The target is an anti-sigma F factor antagonist from Clostridia, possibly a single domain of the full protein. The site combines exposed loops with neighboring helices, and the binder is an antibody Fv.

Target sequence: MALQLEKRDRSLIAFIDGELDHHCAASIRETLDSAYQQAQIKNLILDFSKLTFMDSSGIGVIIGRYKMVQAGKGKMLITGISANVLRLLTLSGIHKIIPIVNNVETALKTV

Starting design: VH: EVQLVESGGGLVKPGGSLKLSCAASGFTFSSYPMSWVRQTPEKRLEWVAMITGSGRSTYYPDSVKGRFTISRDNAKNTLYLQMSSLRSEDTAMYYCARNNMILALDYWGQGTLVTVSS VL: DIQMTQSPASQSASLGESVTITCLASQTILLFLAWYQQKPGKSPQLLIYAADELEDGVPSRFSGSGSGTKFSFKISSLQAEDFVSYYCQQTLNFPLTFGGGTKLEIK

Predicted structure:
Amino acid sequence: MALQLEKRDRSLIAFIDGELDHHCAASIRETLDSAYQQAQIKNLILDFSKLTFMDSSGIGVIIGRYKMVQAGKGKMLITGISANVLRLLTLSGIHKIIPIVNNVETALKTV
Amino acid sequence: EVQLVESGGGLVKPGGSLKLSCAASGFTFSSYPMSWVRQTPEKRLEWVAMITGSGRSTYYPDSVKGRFTISRDNAKNTLYLQMSSLRSEDTAMYYCARNNMILALDYWGQGTLVTVSS
Amino acid sequence: DIQMTQSPASQSASLGESVTITCLASQTILLFLAWYQQKPGKSPQLLIYAADELEDGVPSRFSGSGSGTKFSFKISSLQAEDFVSYYCQQTLNFPLTFGGGTKLEIK
Repeated sequence: MALQLEKRDRSLIAFIDGELDHHCAASIRETLDSAYQQAQIKNLILDFSKLTFMDSSGIGVIIGRYKMVQAGKGKMLITGISANVLRLLTLSGIHKIIPIVNNVETALKTV
Repeated sequence: EVQLVESGGGLVKPGGSLKLSCAASGFTFSSYPMSWVRQTPEKRLEWVAMITGSGRSTYYPDSVKGRFTISRDNAKNTLYLQMSSLRSEDTAMYYCARNNMILALDYWGQGTLVTVSS
Repeated sequence: DIQMTQSPASQSASLGESVTITCLASQTILLFLAWYQQKPGKSPQLLIYAADELEDGVPSRFSGSGSGTKFSFKISSLQAEDFVSYYCQQTLNFPLTFGGGTKLEIK
């Protein structure tokens, strides 16, 4: 698993490569929270274009970050998903609270 | 066509060891998590291990944790289950199965029988 | 661990009838439930995933429903080949636990 971060304007963009599971969930949570709490950051964009697996720990990371961003009155979006990842997010109910868009550039226009 | 073929089952005494193999074909093996599932003589199904496509993460129930090791060789399209400290309650038909994420086990092999008896 | 209580353990029915099998989860599993069919001497086969999604090639007489902790599996207009065993499985949390199974027998 690899996590790459970019900042554009007031948005933090996180690219997750590999698995988002119990093995890495705590580390990813801590890294995202630290980076999100920097001055001027309001929005969070998660790019799943290279995500290959996710378990219930990963679902918890996503929901926890949604609550954090919502409390700061920012926007959170998910991008770059495959059909199988979309199915997983839909069954967990994440699609009802976090918009899913095609790519990072579309997400940046939406925030 | 997805095919999964288990091998390596047999008769083993309590405390013994056995290594199962599962040859996979008809799909991109490294893209899928893989599981081992066993069926007892009483016909109960028990999931016993999963490994992610990369092989980085493994999962086990408490009943086999520390005794069983799941592994994969993505260059050979082969899944393994190393079993140690075998007990009579480990007697079962062992199936190799492909995961579709955590949604389901969408393809299963024919199984290989492991009998643990004195 | 999430315990799956499947009922009934066995059921008799006649050709053309409908049957319903129930699985109860010890805690919510949202929609993360699969149903499998197992013919004698064969490995299990996936019928339904995500509580109500039919796997490709599965006849429409099979259906699933439910969410949270209570799930149902129904076979309408029973065919001779349907008198075999069925298992549910929760797929939300590890360990991925199965129900105890239901053997369907012809009257």

Residues are numbered sequentially along each chain rather than by an antibody scheme. All structures and effects on binding described here are inferred by computation, not observed in experiments.

In the starting design, target Phe53 is surrounded by heavy Pro33, Met50, Thr52, Met101 and Ile102. CDR-H2 hydrogen bonds to a polar patch of target Glu19, Asp21, His22 and Asp55, while CDR-H3 and the light chain cover the helix bearing target Leu88 and Leu91. Each design is made from, and compared with, the best one so far, called the template.

Heavy Y59R + I102L is computed to be strongly unfavorable. Heavy Tyr59 hydrogen bonds to target Asp21, His22 and Asp55, and heavy Ile102 rests against target Phe53 and Leu88. The mutant cannot be placed reliably on the target, and the effects of the two mutations cannot be separated.

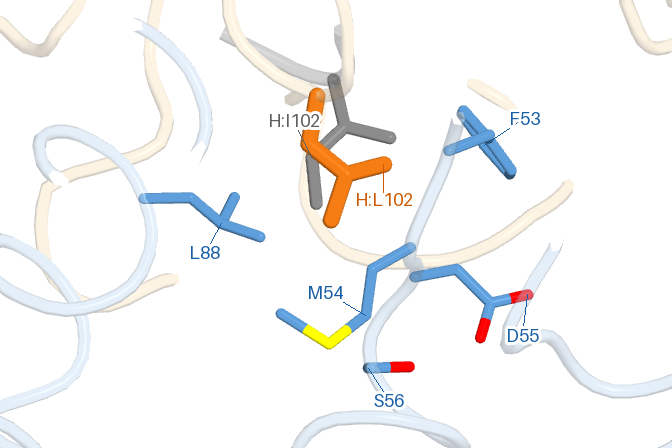
Heavy I102L beside target Phe53, Asp55 and Leu88, with the old side chain in gray, the new one in orange and target residues in blue. In every panel, a dashed line is a polar contact in that particular model; a bond that most other predictions lack is treated as absent in the text.

Heavy I102F is also computed to be strongly unfavorable. Isoleucine lies between target Phe53 and Leu88, whereas phenylalanine yields no dependable model of the complex. Both are hydrophobic, so the size or shape of the ring is the likelier problem.

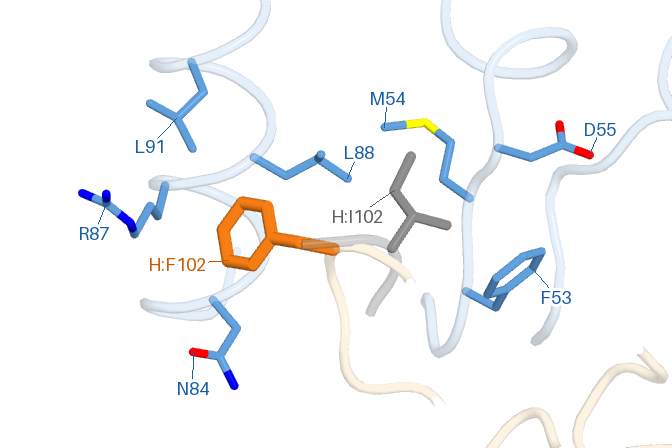
Heavy I102F among target Phe53, Arg87, Leu88 and Leu91.

Light F94W is computed to be favorable and becomes the template. Phenylalanine only grazes target Phe53 and Asp55; tryptophan packs against both, reaches target His22 and hydrogen bonds to Asp55. The indole probably suits this partly polar surface because it offers a broader ring together with an NH donor. Nearby, heavy Tyr59 exchanges its hydrogen bond to target His22 for packing against target Asp21 and His23, and the heavy Thr58 backbone bonds to His23.

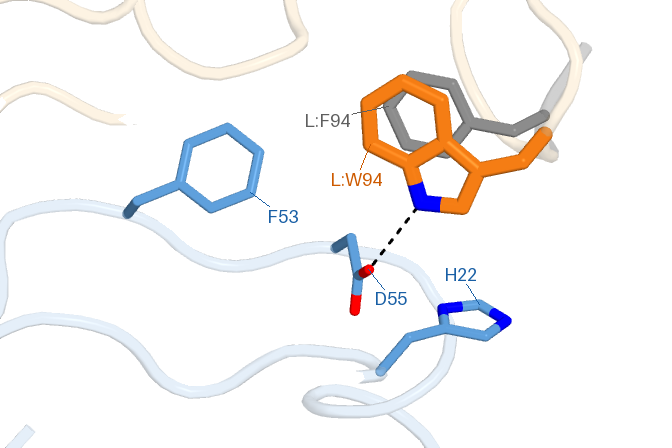
Light F94W with target His22, Phe53 and Asp55.

For heavy P33V, the computed effect is strongly unfavorable. Proline sits against target Phe53, and with valine the binding arrangement becomes uncertain. The proline ring may both fit that aromatic side chain and hold CDR-H1 in shape.

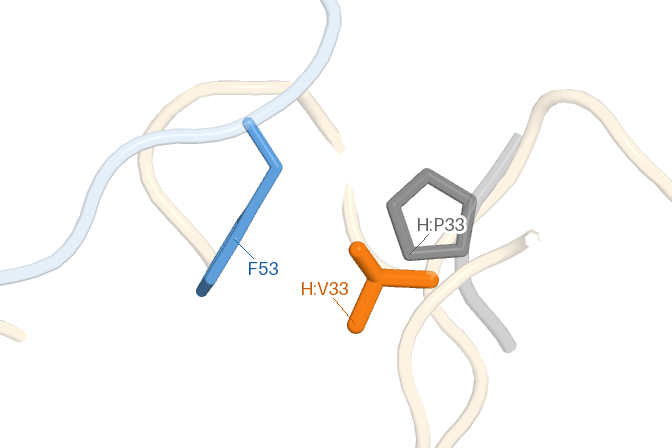
Heavy P33V next to target Phe53.

Heavy M101V is computed to be unfavorable by a wide margin. Methionine spans target Thr52, Phe53, Asn84 and Leu88, of which valine retains only Asn84. A short, branched side chain apparently lacks the necessary reach, and shifted contacts at heavy Ile102 and Leu103 do not compensate.

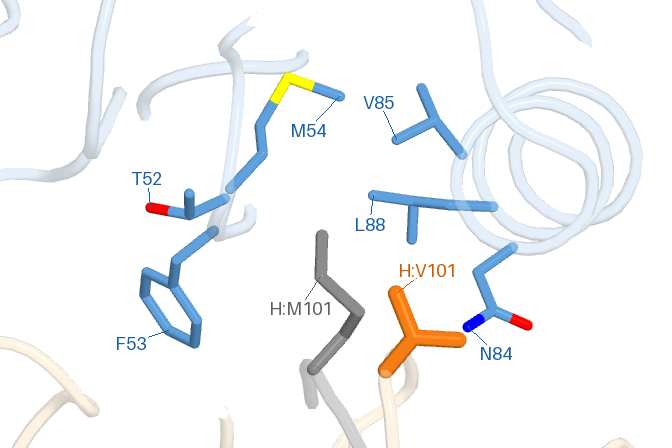
Heavy M101V with target Thr52, Phe53, Asn84 and Leu88.

Heavy I102A is computed to be highly unfavorable. In the current template, isoleucine contacts target Phe53 and Asp55. The alanine design has no trustworthy pose, but so small a side chain would plausibly leave a gap near the center of the interface.

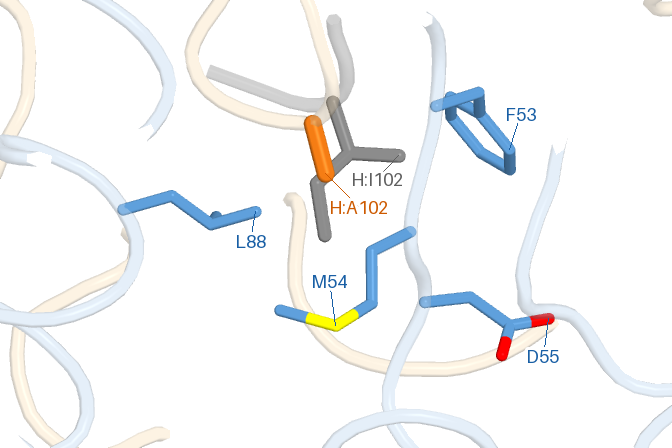
Heavy I102A beside target Phe53, Met54, Asp55 and Leu88.

Together, heavy N100S + light F32S are computed to be strongly unfavorable. Heavy Asn100 hydrogen bonds to target Asn84, and light Phe32 covers target Leu88 and Leu91. Serine could be too short for either role, although without a reliable complex neither mutation can be singled out.

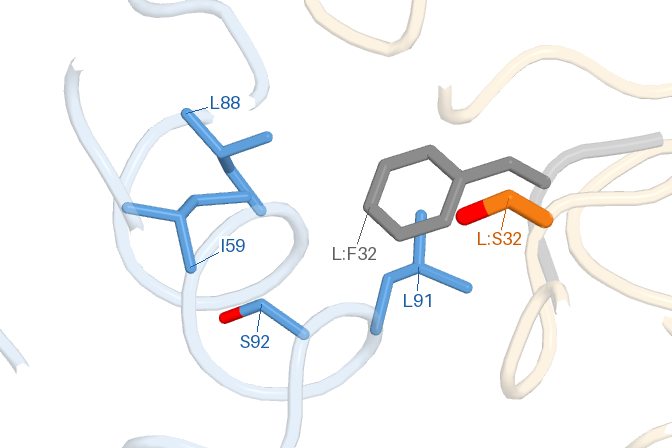
Light F32S facing target Ile59, Leu88, Leu91 and Ser92.

Heavy M101Q is computed to be favorable and joins light F94W in the template. Like methionine, glutamine packs against target Phe53, Asn84 and Leu88, but it adds hydrogen bonds to the backbone of target Thr52 and Met54. The gain comes despite light Phe32 losing contact with target Leu88. Set beside the valine result, this suggests that the position needs length and benefits from an amide tip able to pair with exposed backbone.

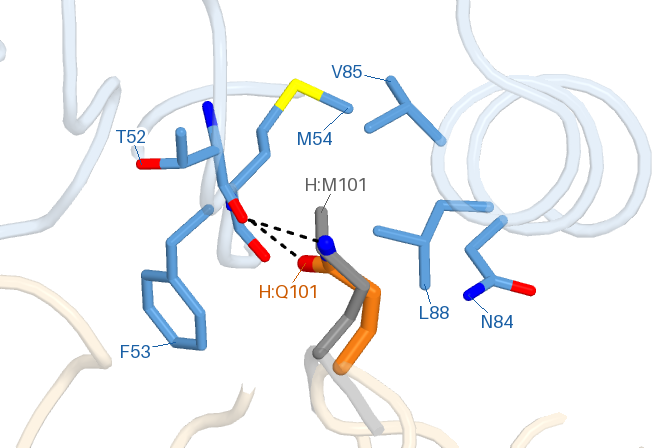
Heavy M101Q with target Thr52, Phe53, Met54, Asn84 and Leu88.

The computed outcome of heavy L103Y is strongly unfavorable. Leucine lies against target Arg87 and Leu88, while the tyrosine design settles into no convincing orientation. Its longer, rigid side chain may be difficult to accommodate against the helix.

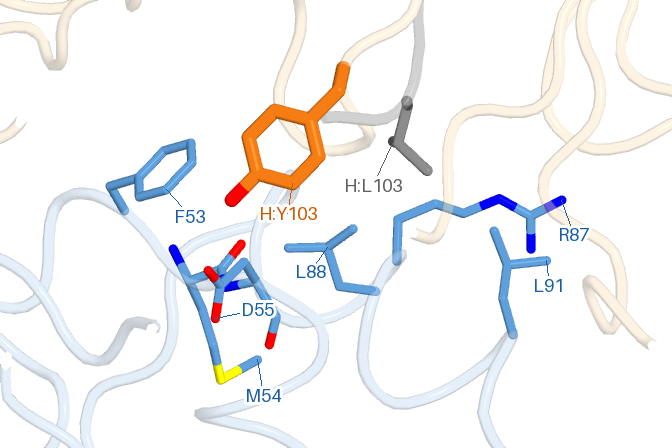
Heavy L103Y laid onto the template's pose, near target Phe53, Arg87, Leu88 and Leu91.

Heavy I102V is computed to be unfavorable. Valine preserves isoleucine's contact with target Phe53, and light Phe32 regains target Leu88, so the contacts do not explain the decline. The penalty is milder than those of alanine and phenylalanine on earlier templates, consistent with a preference for isoleucine's particular size and branching.

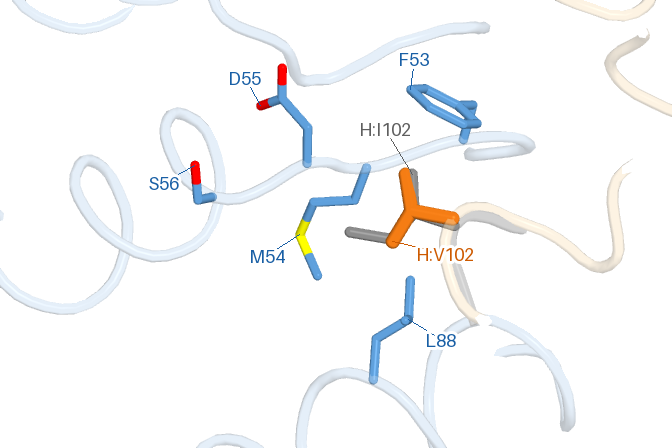
Heavy I102V alongside target Phe53, Asp55 and Leu88.

Heavy Y59P + light F32A is computed to be strongly unfavorable. Heavy Tyr59 hydrogen bonds to target Asp21 and Asp55 and packs against target Asp21, His22, His23 and Phe53; light Phe32 meets target Leu91. No credible pose emerges for the mutant. Proline might distort the backbone and alanine might uncover the leucine, but their shares are unknown.

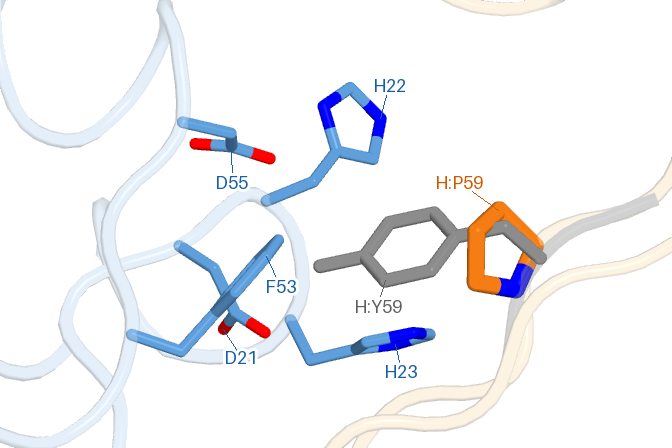
Heavy Y59P superimposed on the template's pose, with target Asp21, His22, His23, Phe53 and Asp55.

Heavy T58V + Y59A is computed to be favorable, and both mutations enter the template. The backbone hydrogen bond from heavy position 58 moves from target His23 to His22, and alanine gives up the tyrosine's network, merely brushing His22. The heavy Ser54 backbone gains a bond to target Glu19, and light Trp94 gains packing against target His22. Against this, heavy Arg56 loses its salt bridge to target Glu19, and heavy Met50 and Gln101 lose target Phe53 and Asn84, respectively. The contacts alone do not account for the improvement; the loop may sit more comfortably, but neither mutation can be credited separately.

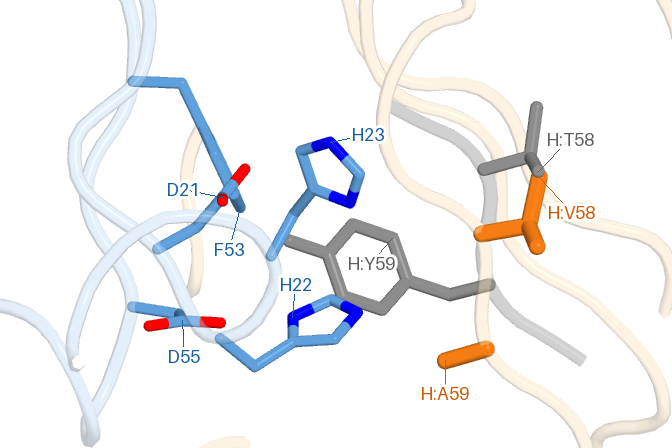
Heavy T58V + Y59A with target Asp21, His22, His23, Phe53 and Asp55.

Heavy T52R is computed to be highly unfavorable. Threonine hydrogen bonds to target Glu19 and fits against both it and target Phe53. Although arginine complements the acidic patch in charge, its placement is unresolved, suggesting that there is too little room here.

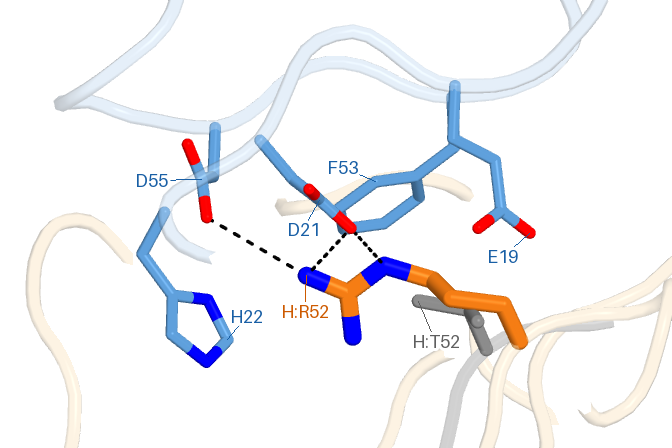
Heavy T52R near target Glu19, Asp21 and Phe53.

With light L92N, the computed effect is strongly unfavorable. The backbone hydrogen bond to target Ser56 survives, but leucine's packing against that serine disappears, as does the bond to it from light Asn93. Heavy-chain contacts also rearrange, with both gains and a loss. Leucine may therefore help position CDR-L3 for its polar interactions.

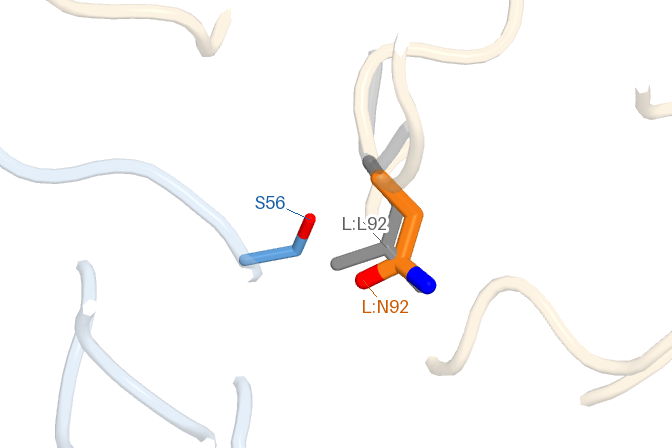
Light L92N beside target Ser56.

Heavy N100Y + light F32M is computed to be strongly unfavorable. Heavy Asn100, by now only marginally in touch with target Asn84, gives way to a tyrosine that hydrogen bonds to target Arg87. Light Phe32 packs against target Leu91 and Ser92, whereas methionine only skims Leu88 and Leu91. The heavy Ser54 backbone also loses its bond to target Glu19. Looser helix packing may contribute, though the paired mutations leave the cause open.

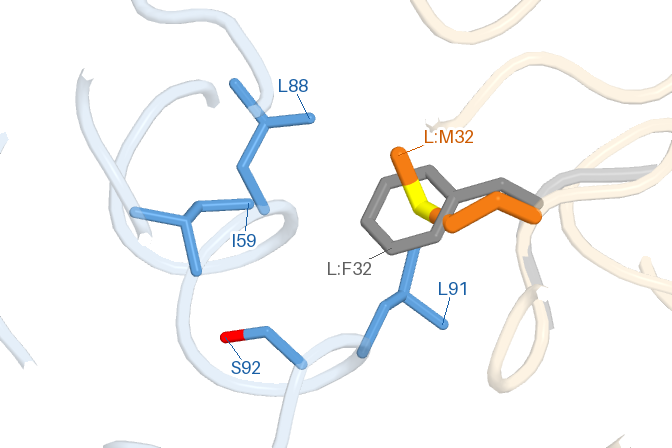
Light F32M with target Ile59, Leu88, Leu91 and Ser92.

Light F32W is computed to be unfavorable by a large margin. Tryptophan keeps phenylalanine's contacts with target Leu91 and Ser92 and adds Leu88, while the heavy chain gains contacts with target Met1 and Asn84. However, heavy Val58 loses its bond to target His22, heavy Leu103 leaves target Leu88, and light Leu30 leaves target Ser92. The larger ring seems to gain local contact at the expense of the wider fit.

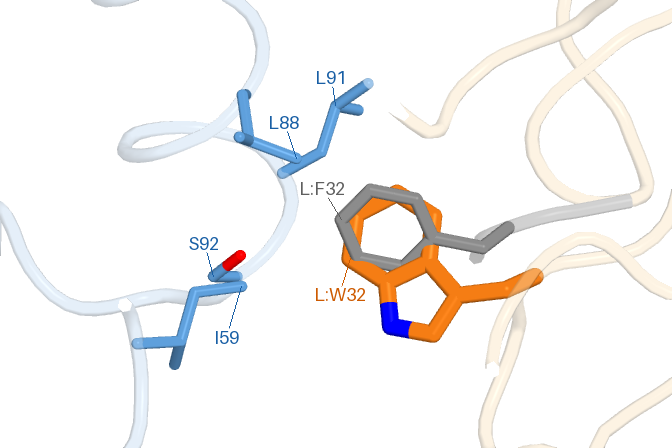
Light F32W facing target Ile59, Leu88, Leu91 and Ser92.

Light L92S is computed to be strongly unfavorable. Leucine engages target Ser56 through both backbone and side chain, and the serine design gives no well-defined complex. As with asparagine, a smaller polar residue appears unable to replace the nonpolar bulk.

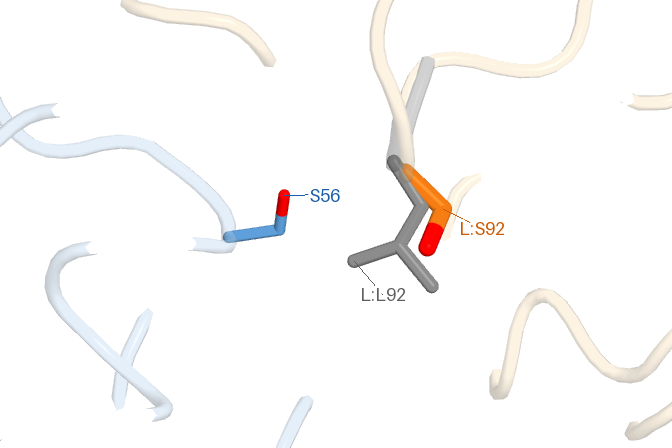
Light L92S next to target Ser56.

For heavy S57R, the computed result is strongly unfavorable. Serine hydrogen bonds to target Asp21, whereas the arginine design cannot be positioned with any certainty. As at heavy position 52, compactness may matter more than opposite charge.

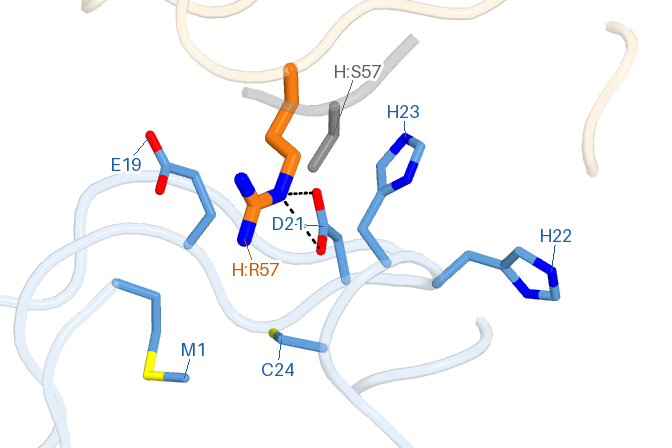
Heavy S57R near target Glu19, Asp21, His22 and His23.

The best design overall carries heavy T58V + Y59A + M101Q and light F94W. It is computed to be far more favorable than the starting design, with moderate confidence in its predicted interface.

Final design: VH: EVQLVESGGGLVKPGGSLKLSCAASGFTFSSYPMSWVRQTPEKRLEWVAMITGSGRSVAYPDSVKGRFTISRDNAKNTLYLQMSSLRSEDTAMYYCARNNQILALDYWGQGTLVTVSS VL: DIQMTQSPASQSASLGESVTITCLASQTILLFLAWYQQKPGKSPQLLIYAADELEDGVPSRFSGSGSGTKFSFKISSLQAEDFVSYYCQQTLNWPLTFGGGTKLEIK

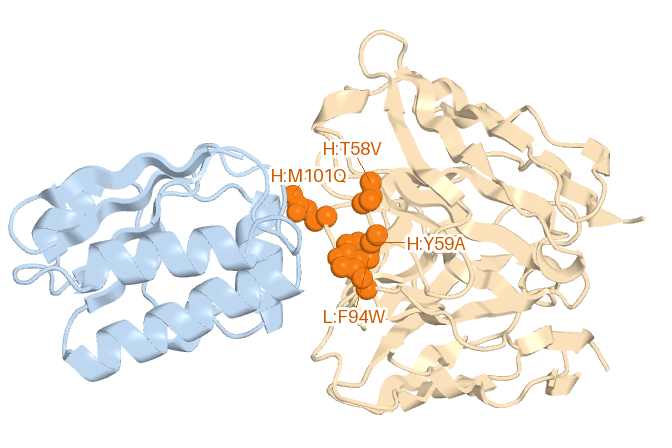
The whole final complex, with the target in pale blue, the binder in pale orange and side chains that differ from the start as orange spheres.

The predictions favor a binder that surrounds target Phe53 and Leu88 with closely fitted side chains: proline at heavy 33, isoleucine at heavy 102 and leucine at heavy 103. Beside these, they reward residues that combine packing with a hydrogen bond, namely glutamine at heavy 101, reaching the target Thr52 backbone, and tryptophan at light 94, reaching target Asp55. Phenylalanine is preferred at light 32, over target Leu91 and Ser92, and leucine at light 92, where it and light Asn93 engage target Ser56.

At target Glu19 and Asp21, the modelled interface relies on small hydroxyl-bearing residues, heavy Thr52, Ser54 and Ser57, with valine and alanine favored as a pair at heavy 58 and 59. The predictions argue against arginine at heavy 52 or 57, a short branched residue at heavy 101, a larger or smaller one at heavy 102, small polar residues at light 92, and added aromatic bulk at heavy 103 or light 32.